User: What chemical problem does this site on an alphaproteobacterial response regulator transcription factor pose for an antibody Fv?

Target: MFHQPLVAIIDDDHSLRDALAGLVRSLGYRTQLSPSADLYLPMMMQDRPDCIVTDIQMPGMDGITLKHWLDDHGHAIPLIMITSRTEENLLARARDAQPFCLLRKPFDADQLIACIDRALGVAGA

Starting design: VH: EVQLVESGGGLVQPGGSLRLSCAASGFTFNTNLIHWVRQAPGKGLEWVASIYLTNGRTSYADSVKGRFTISADTSKNTAYLQMNSLRAEDTAVYYCARVRYKISENELVIKDAYWGQGTLVTVSS VL: DIQMTQSPSSLSASVGDRVTITCRASQSISDFFAWYQQKPGKAPKLLIYSTSNLASGVPSRFSGSRSGTDFTLTISSLQPEDFATYYCQQYNFLTRTFGQGTKVEIK

Backbone model:
């Protein structure tokens, strides 16, 4: 193949970030990993991802702010949000940012995989 | 309840062909990544092939590349292993396996791990 | 392919012993590493995934750890049902590679 999809994974928890990376790589995709949105943005400028998976609650720039930043700077990259938070005002802000998917923990990994495949336009998604 | 049932094993001469089936029983709405693993009599486990059902991506162990083909029919919840140019060293119990994951708070947790009971392939003159 | 070098190939131990099995990956696989247990005539059973997470129903006497590309399975106090063959596995890439196995036998 000439192109292997690149999925960015942004999560401040090292163990979960690495676990998600292995899961995504097992589907035949490349990964970019970052502990924060702030550290991620320079990486995006060097190698643009086809899809972003981000936790909402992170130190510094949160996942909702990252989505707005991408929109404001003309980056049409599908972004999937993951959260364990239940606060309605936070969830409303997340929905208003119009992520490609919003997944509340706990969820089956098949739900995340389906979101990624749809974001990448994979056949059978 | 999900079960994996292998079938199609038997006695075959060297150079022959055989097709194994791995059927999901009980019901599955999300058959994603299926593996074939074999074990020669008295020997260890050897991964053979995998398929990600959604995008059709496959991978093979070097020992079987060019001879074995993994495929699936998602309408039948069944994966297949087409084995051609069989050799005596392909004699083994063939298992199919699937692991499902769940994303919890800060970890990727195994939801379940299913292995079939295996089907014996004997390659002998 | 990523090679998984497991040691020892066999060991003899008594009930109550502490048992340690190691596995080395030929390159970095992060935490996409599992331990399986297999008893004669049975399909393998997952013990540990993601280096250190116990699979459902696995007793707390089992533990896993990593230092770089070296992975360790420890059984803190061996029980009669723990006599089996143990396999390490990497699953970081599309390929999946098992170690050659370690047979734990009654002394």
């Amino acid at each position: 193949m000439f192109h292997q999809p690149l999925v960015a994974i942004i999560d401040d928890d090292h163990s979960l970030r690495d676990a998600l990376a292995g899961l995504v790589r097992s589907l035949g995709y490349r990964t970019q990993l970052s502990p924060s949105a702030d550290l991620y943005l320079p990486m995006m400028m060097q190698d643009r991802p086809d899809c972003i998976v981000t936790d909402i609650q992170m130190p510094g720039m949160d996942g909702i702010t990252l989505k707005h930043w991408l929109d404001d700077h003309g980056h049409a990259i599908p972004l999937i949000m993951i959260t364990s938070r239940t606060e309605e005002n936070l969830l409303a802000r997340a929905r208003d940012a119009q992520p490609f998917c919003l997944l509340r923990k706990p969820f089956d990994a098949d739900q995340l995989i389906a979101c990624i495949d749809r974001a990448l336009g994979v056949a059978g998604a | 309840e999900v079960q994996l049932v292998e079938s199609g094993g038997g006695l075959v001469q060297p150079g022959g062909s055989l097709r194994l089936s791995c059927a999901a029983s009980g019901f599955t709405f999300n058959t994603n990544l299926i593996h074939w693993v074999r074990q020669a009599p008295g020997k260890g486990l050897e991964w053979v092939a995998s398929i990600y059902l959604t995008n059709g991506r496959t991978s093979y162990a070097d020992s079987v590349k060019g001879r074995f083909t993994i495929s699936a029919d998602t309408s039948k919840n069944t994966a297949y292993l087409q084995m051609n140019s069989l050799r005596a060293e392909d004699t083994a119990v063939y298992y199919c396996a699937r692991v499902r994951y769940k994303i919890s708070e800060n970890e990727l947790v195994i939801k379940d791990a299913y292995w079939g009971q295996g089907t014996l392939v004997t390659v002998s003159s | 392919d990523i090679q998984m070098t497991q040691s020892p190939s066999s060991l003899s131990a008594s009930v109550g012993d502490r048992v340690t099995i190691t596995c080395r990956a030929s390159q970095s696989i992060s935490d996409f590493f599992a331990w399986y247990q297999q008893k004669p005539g049975k399909a393998p059973k997952l013990l540990i995934y993601s280096t250190s997470n116990l699979a459902s129903g696995v007793p707390s006497r089992f533990s896993g750890s990593r230092s770089g590309t070296d992975f360790t399975l420890t059984i803190s106090s061996l029980q009669p049902e723990d006599f089996a063959t143990y396999y390490c596995q990497q699953y970081n890439f599309l390929t999946r590679t098992f170690g050659q196995g370690t047979k734990v036998e009654i002394k």

Expert: It mixes hydrophobic helix faces with aspartates and exposed loop backbone, so a binder must cover nonpolar surface without stranding polar groups. Every structure and binding effect here is computed, not measured. Numbering runs sequentially along each chain.

User: Would the binder be predicted to bind better or worse after heavy-chain p.Thr54Lys and p.Ser104Thr?

Expert: Better, making this the reference. Lys54 keeps threonine's packing on target Asp117 and reaches Ala125 and the Gly124 backbone, where it hydrogen-bonds. Position 104 stays peripheral, and heavy-chain Asn106 loses its packing on target Asp13. The added reach may help, but neither change is isolated.

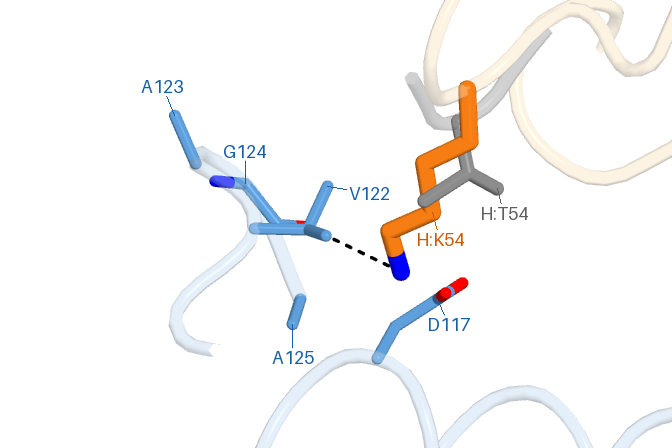
Heavy-chain p.Thr54Lys near target Asp117, Gly124 and Ala125, with the old side chain gray, the new orange and target residues blue. Here and below, any dashes link polar atoms that lie close in one sampled model; the text counts only contacts that most of the models share.

User: In what direction, if any, would heavy-chain p.Ile103Glu, p.Thr104Gly and p.Asn106Ser move predicted binding?

Expert: Sharply downward, with no reliable pose. In the reference, Ile103 lies against target Leu20, Lys105, Phe107 and Ala109, while the other two positions only graze the target. Burying a carboxylate in that largely nonpolar pocket is the likeliest problem.

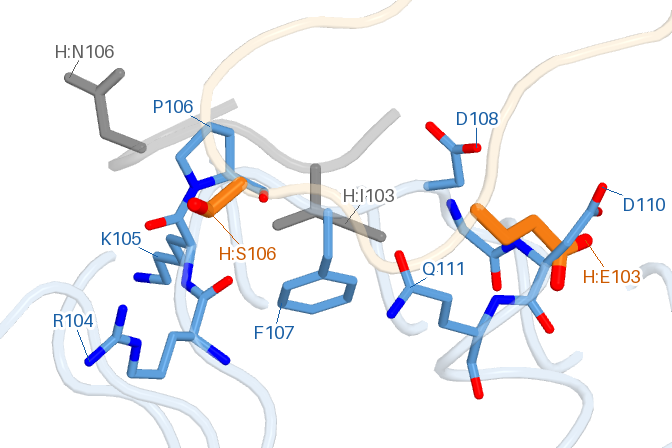
Heavy-chain p.Ile103Glu and p.Asn106Ser, overlaid on the earlier pose, with target Lys105, Phe107 and Ala109.

User: Is heavy-chain p.Arg57Tyr neutral for predicted binding?

Expert: No, it's beneficial, and it is carried forward. Arginine touches target Phe2 and Gly28; tyrosine covers Leu27 and Gly28. A flat ring probably suits this helix end, where glycine leaves the backbone accessible.

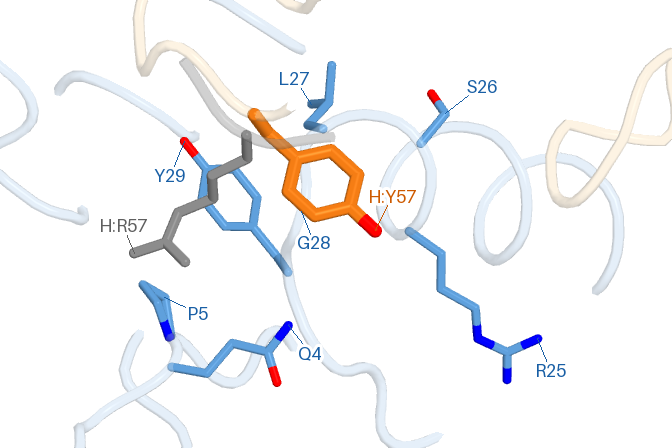
Heavy-chain p.Arg57Tyr beside target Leu27 and Gly28.

User: Is predicted binding better or worse after heavy-chain p.Ile103Val with light-chain p.Asn92Leu?

Expert: Better, and both stay. Val103 trades target Leu20 and Leu112 for Leu16, keeping its backbone hydrogen bond with Phe107. Light-chain Asn92 only brushes target Gly22, whereas leucine rests on Asp18 and Ala19. Either change could account for the gain.

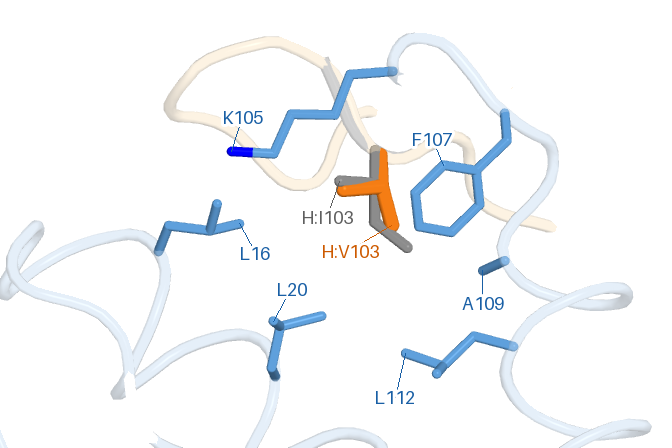
Heavy-chain p.Ile103Val among target Leu16, Leu20, Phe107 and Leu112.

User: Which way would heavy-chain p.Tyr101Leu with light-chain p.Ser30Tyr and p.Phe93Glu move predicted binding?

Expert: Upward, giving a new reference. Light-chain Tyr30 replaces serine's hydrogen bond to target Ser15 with one to Asp18 and packs against both, plausibly driving the gain. Glu93 merely skims target Arg25. Heavy-chain Leu101 keeps the backbone bond with target Ala109, though it and heavy-chain Leu108 lose touch with Leu23.

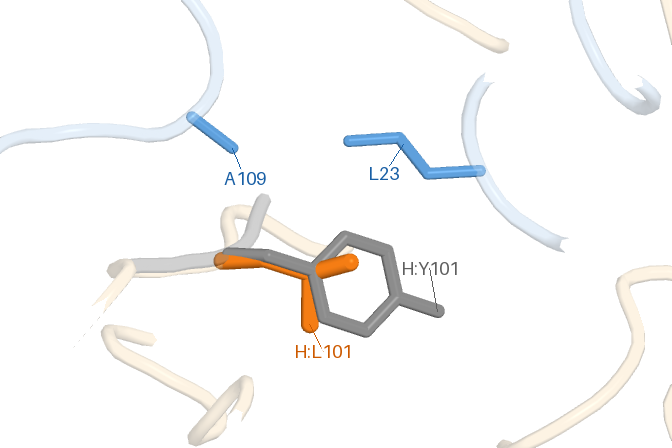
Heavy-chain p.Tyr101Leu with target Leu23 and Ala109.

User: Is heavy-chain p.Asn106Ser alone expected to be neutral?

Expert: Yes, about neutral, so the reference stands. In that reference, Asn106 packs on target Asp13 and hydrogen-bonds through backbone to Ser15. Serine hardly touches either, suggesting those contacts contribute little.

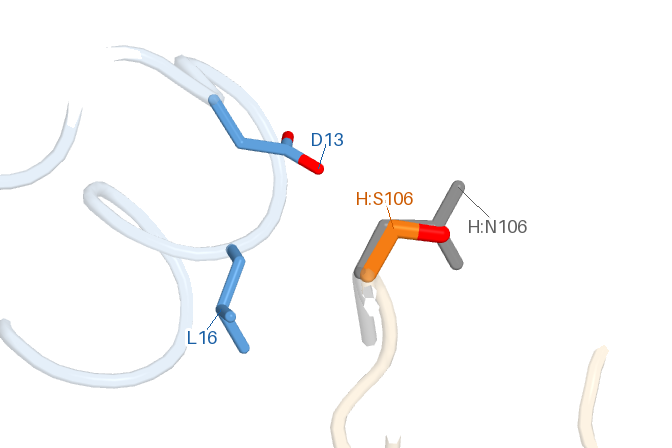
Heavy-chain p.Asn106Ser near target Asp13 and Leu16.

User: Should binding be better or worse after heavy-chain p.Tyr52Phe and p.Tyr57Ala with light-chain p.Leu94Ala?

Expert: Far worse, by prediction, so none is kept. Phe52 still meets target Leu27 and Ile113 but lacks the hydroxyl that bonds to Asp117. Ala57 retains Leu27 but gives up Ser26 and Gly28, while light-chain Ala94 still touches Ser26. Heavy-chain Lys54 and Asn55 also lose hydrogen bonds to target backbone, so the whole patch seems to loosen.

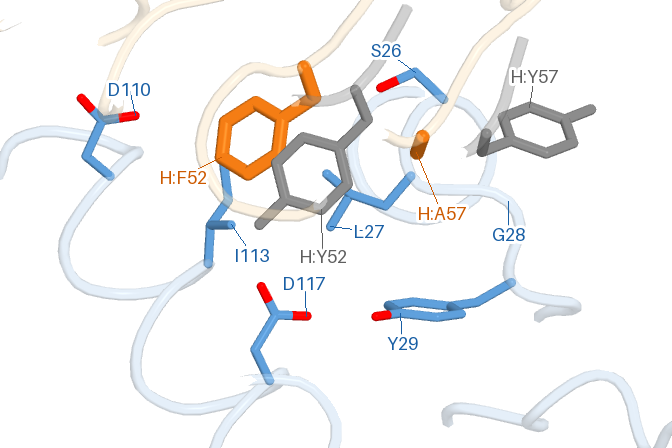
Heavy-chain p.Tyr52Phe and p.Tyr57Ala with target Ser26, Leu27, Gly28, Ile113 and Asp117.

User: In what direction would heavy-chain p.Tyr52Thr and p.Val103Glu move predicted binding?

Expert: Steeply downward; no dependable pose emerges, and the reference holds. Threonine is probably too short to span target Leu27, Ile113 and Asp117 as tyrosine does, and glutamate again replaces a hydrophobic pocket residue. Their shares cannot be separated.

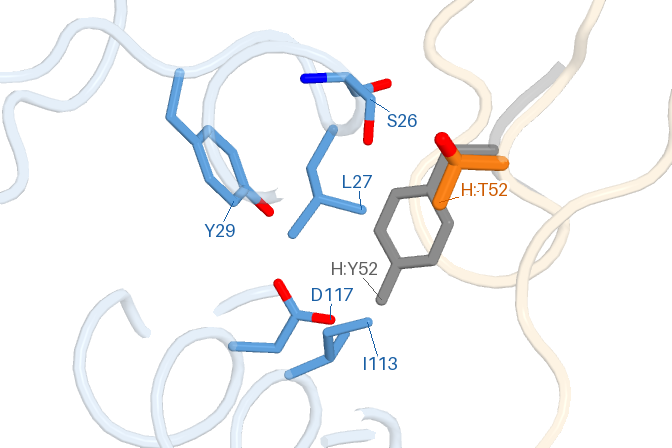
Heavy-chain p.Tyr52Thr, overlaid on the earlier pose, with target Leu27, Ile113 and Asp117.

User: Are heavy-chain p.Lys54Ser, p.Leu101Phe and p.Asp112Leu with light-chain p.Ala55Glu neutral in the predictions?

Expert: No, they're strongly detrimental and are dropped. Ser54 loses lysine's hold on target Val122 and Gly124, and heavy-chain Tyr52 stops packing on Asp117. Phe101 keeps its backbone bond; the other two positions make no steady contact before or after. Heavy-chain Thr31 and Arg100 even gain polar links to target Asp110 and Asp108, so the contacts don't readily explain so large a fall.

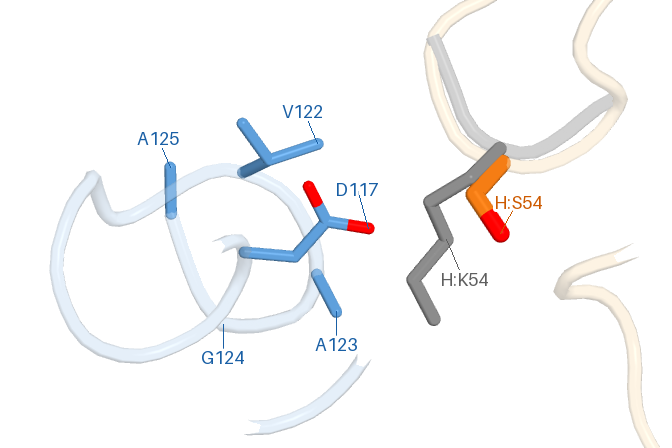
Heavy-chain p.Lys54Ser near target Asp117, Val122 and Gly124.

User: Is better or worse binding predicted after heavy-chain p.Asn30Ser and p.Asn106Ser with light-chain p.Asp31Asn and p.Phe32Val?

Expert: Better, and this becomes the reference. The contacts don't show why. Ser30 and Asn31, like their predecessors, have no steady target partner, Ser106 again loosens its contacts, and Val32 largely abandons phenylalanine's packing on target Ser15 and Ala19.

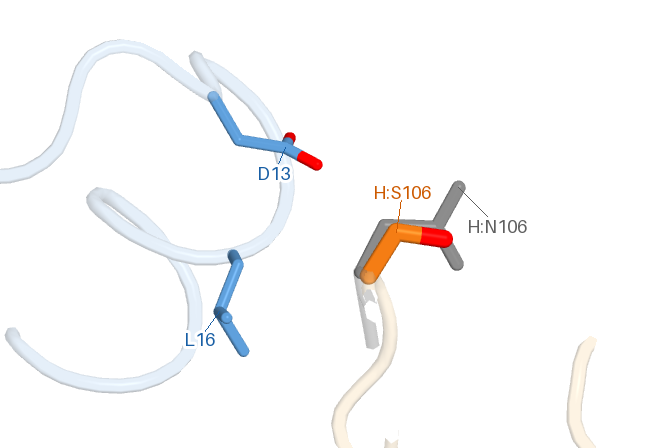
Heavy-chain p.Asn106Ser beside target Asp13 and Leu16.

User: Which way, if any, would heavy-chain p.Lys54Ile and p.Leu101Tyr move predicted binding?

Expert: Neither way; it stays about level, and the reference remains. Ile54 swaps the hydrogen bond to target Gly124 for packing on Val122, while Tyr101 and heavy-chain Leu108 regain target Leu23. The effects may offset each other, or both be small.

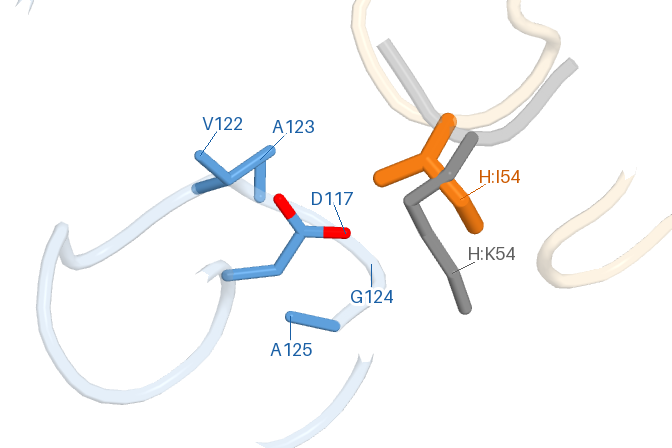
Heavy-chain p.Lys54Ile near target Val122 and Gly124.

User: Are heavy-chain p.Leu101Trp, p.Val103Met and p.Leu108Phe expected to be neutral?

Expert: No, they're very detrimental and are discarded. Trp101 and Phe108 both add contact with target Leu23. Met103 gains Leu20 and Lys105 but loses Ala109, and heavy-chain Lys102 leaves target Pro106. Three enlarged side chains may crowd the loop despite the extra contacts.

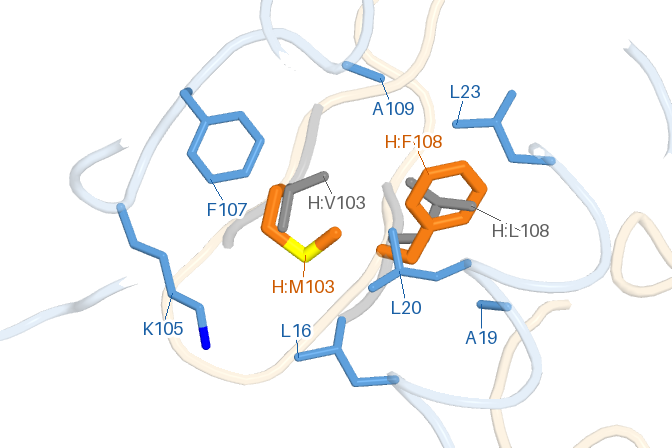
Heavy-chain p.Val103Met and p.Leu108Phe with target Ala19, Leu20, Leu23 and Phe107.

User: Would predicted binding be better or worse after heavy-chain p.Tyr52Phe and p.Thr104Arg with light-chain p.Leu92Met?

Expert: Worse, so the reference stays. Phe52 again forfeits the bond to target Asp117, Arg104 remains peripheral, and light-chain Met92 keeps Asp18 but loses Ala19. Heavy-chain Val103 also slips off target Ala109. The missing hydroxyl is a recurring suspect, though never tested alone.

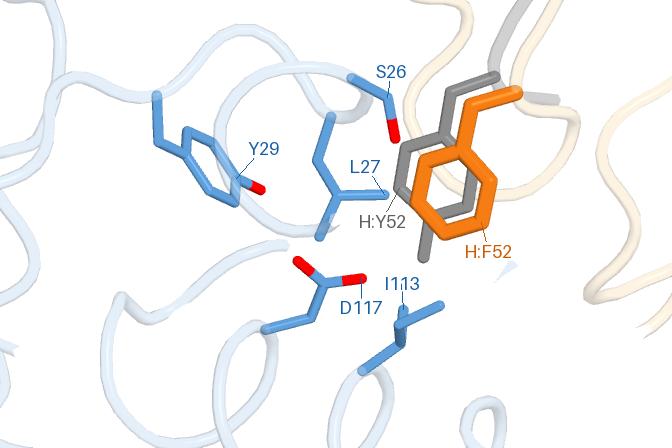
Heavy-chain p.Tyr52Phe with target Leu27, Ile113 and Asp117.

User: In what direction would heavy-chain p.Lys102Ile with light-chain p.Tyr30Thr move predicted binding?

Expert: Downward, and neither is kept. Thr30 retains target Ser15 but loses tyrosine's packing on His14 and Asp18 and its hydrogen bond to Asp18. Ile102 shifts from target Pro106 to Phe107 and Asp108, whose salt bridge passes from heavy-chain Lys111 to Arg100. Losing the tyrosine plausibly matters, though the rearrangement could too.

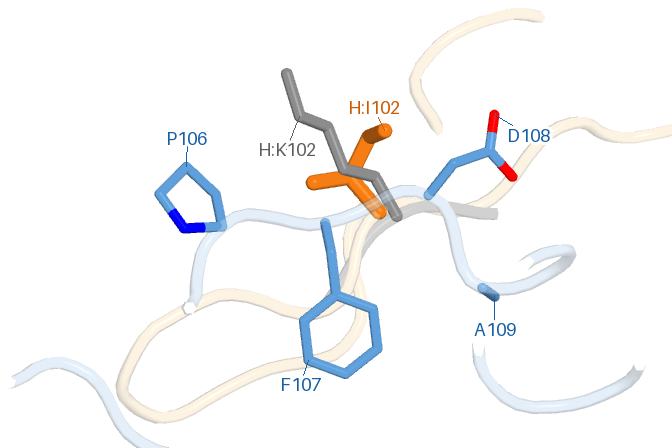
Heavy-chain p.Lys102Ile beside target Pro106, Phe107 and Asp108.

User: Which design comes out best overall?

Expert: The reference that introduces light-chain p.Phe32Val. It has a confidently modelled interface and is predicted to bind far better than the start.

Final design: VH: EVQLVESGGGLVQPGGSLRLSCAASGFTFSTNLIHWVRQAPGKGLEWVASIYLKNGYTSYADSVKGRFTISADTSKNTAYLQMNSLRAEDTAVYYCARVRLKVTESELVIKDAYWGQGTLVTVSS VL: DIQMTQSPSSLSASVGDRVTITCRASQSIYNVFAWYQQKPGKAPKLLIYSTSNLASGVPSRFSGSRSGTDFTLTISSLQPEDFATYYCQQYLELTRTFGQGTKVEIK

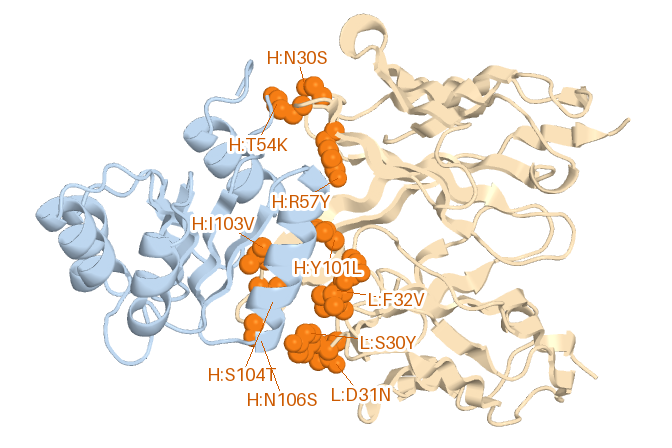
The final complex, target pale blue and binder pale orange, with side chains that differ from the start as orange spheres.

User: What does this target want from a binder?

Expert: The predictions favor a compact hydrophobic residue at heavy-chain 103, against target Leu16, Phe107 and Ala109, with binder backbone bonding to Phe107 and Ala109. They favor tyrosines at heavy-chain 52 and light-chain 30, each pairing ring packing with a hydrogen bond to a target aspartate, and at heavy-chain 57 over target Leu27 and Gly28. Light-chain Leu92 covers target Ala19, and heavy-chain Lys111 pairs with Asp108. Heavy-chain 106 accepts asparagine or serine.

Although they come from combined changes, the predictions argue against glutamate at heavy-chain 103, replacing those tyrosines, and enlarging heavy-chain 101, 103 and 108 together.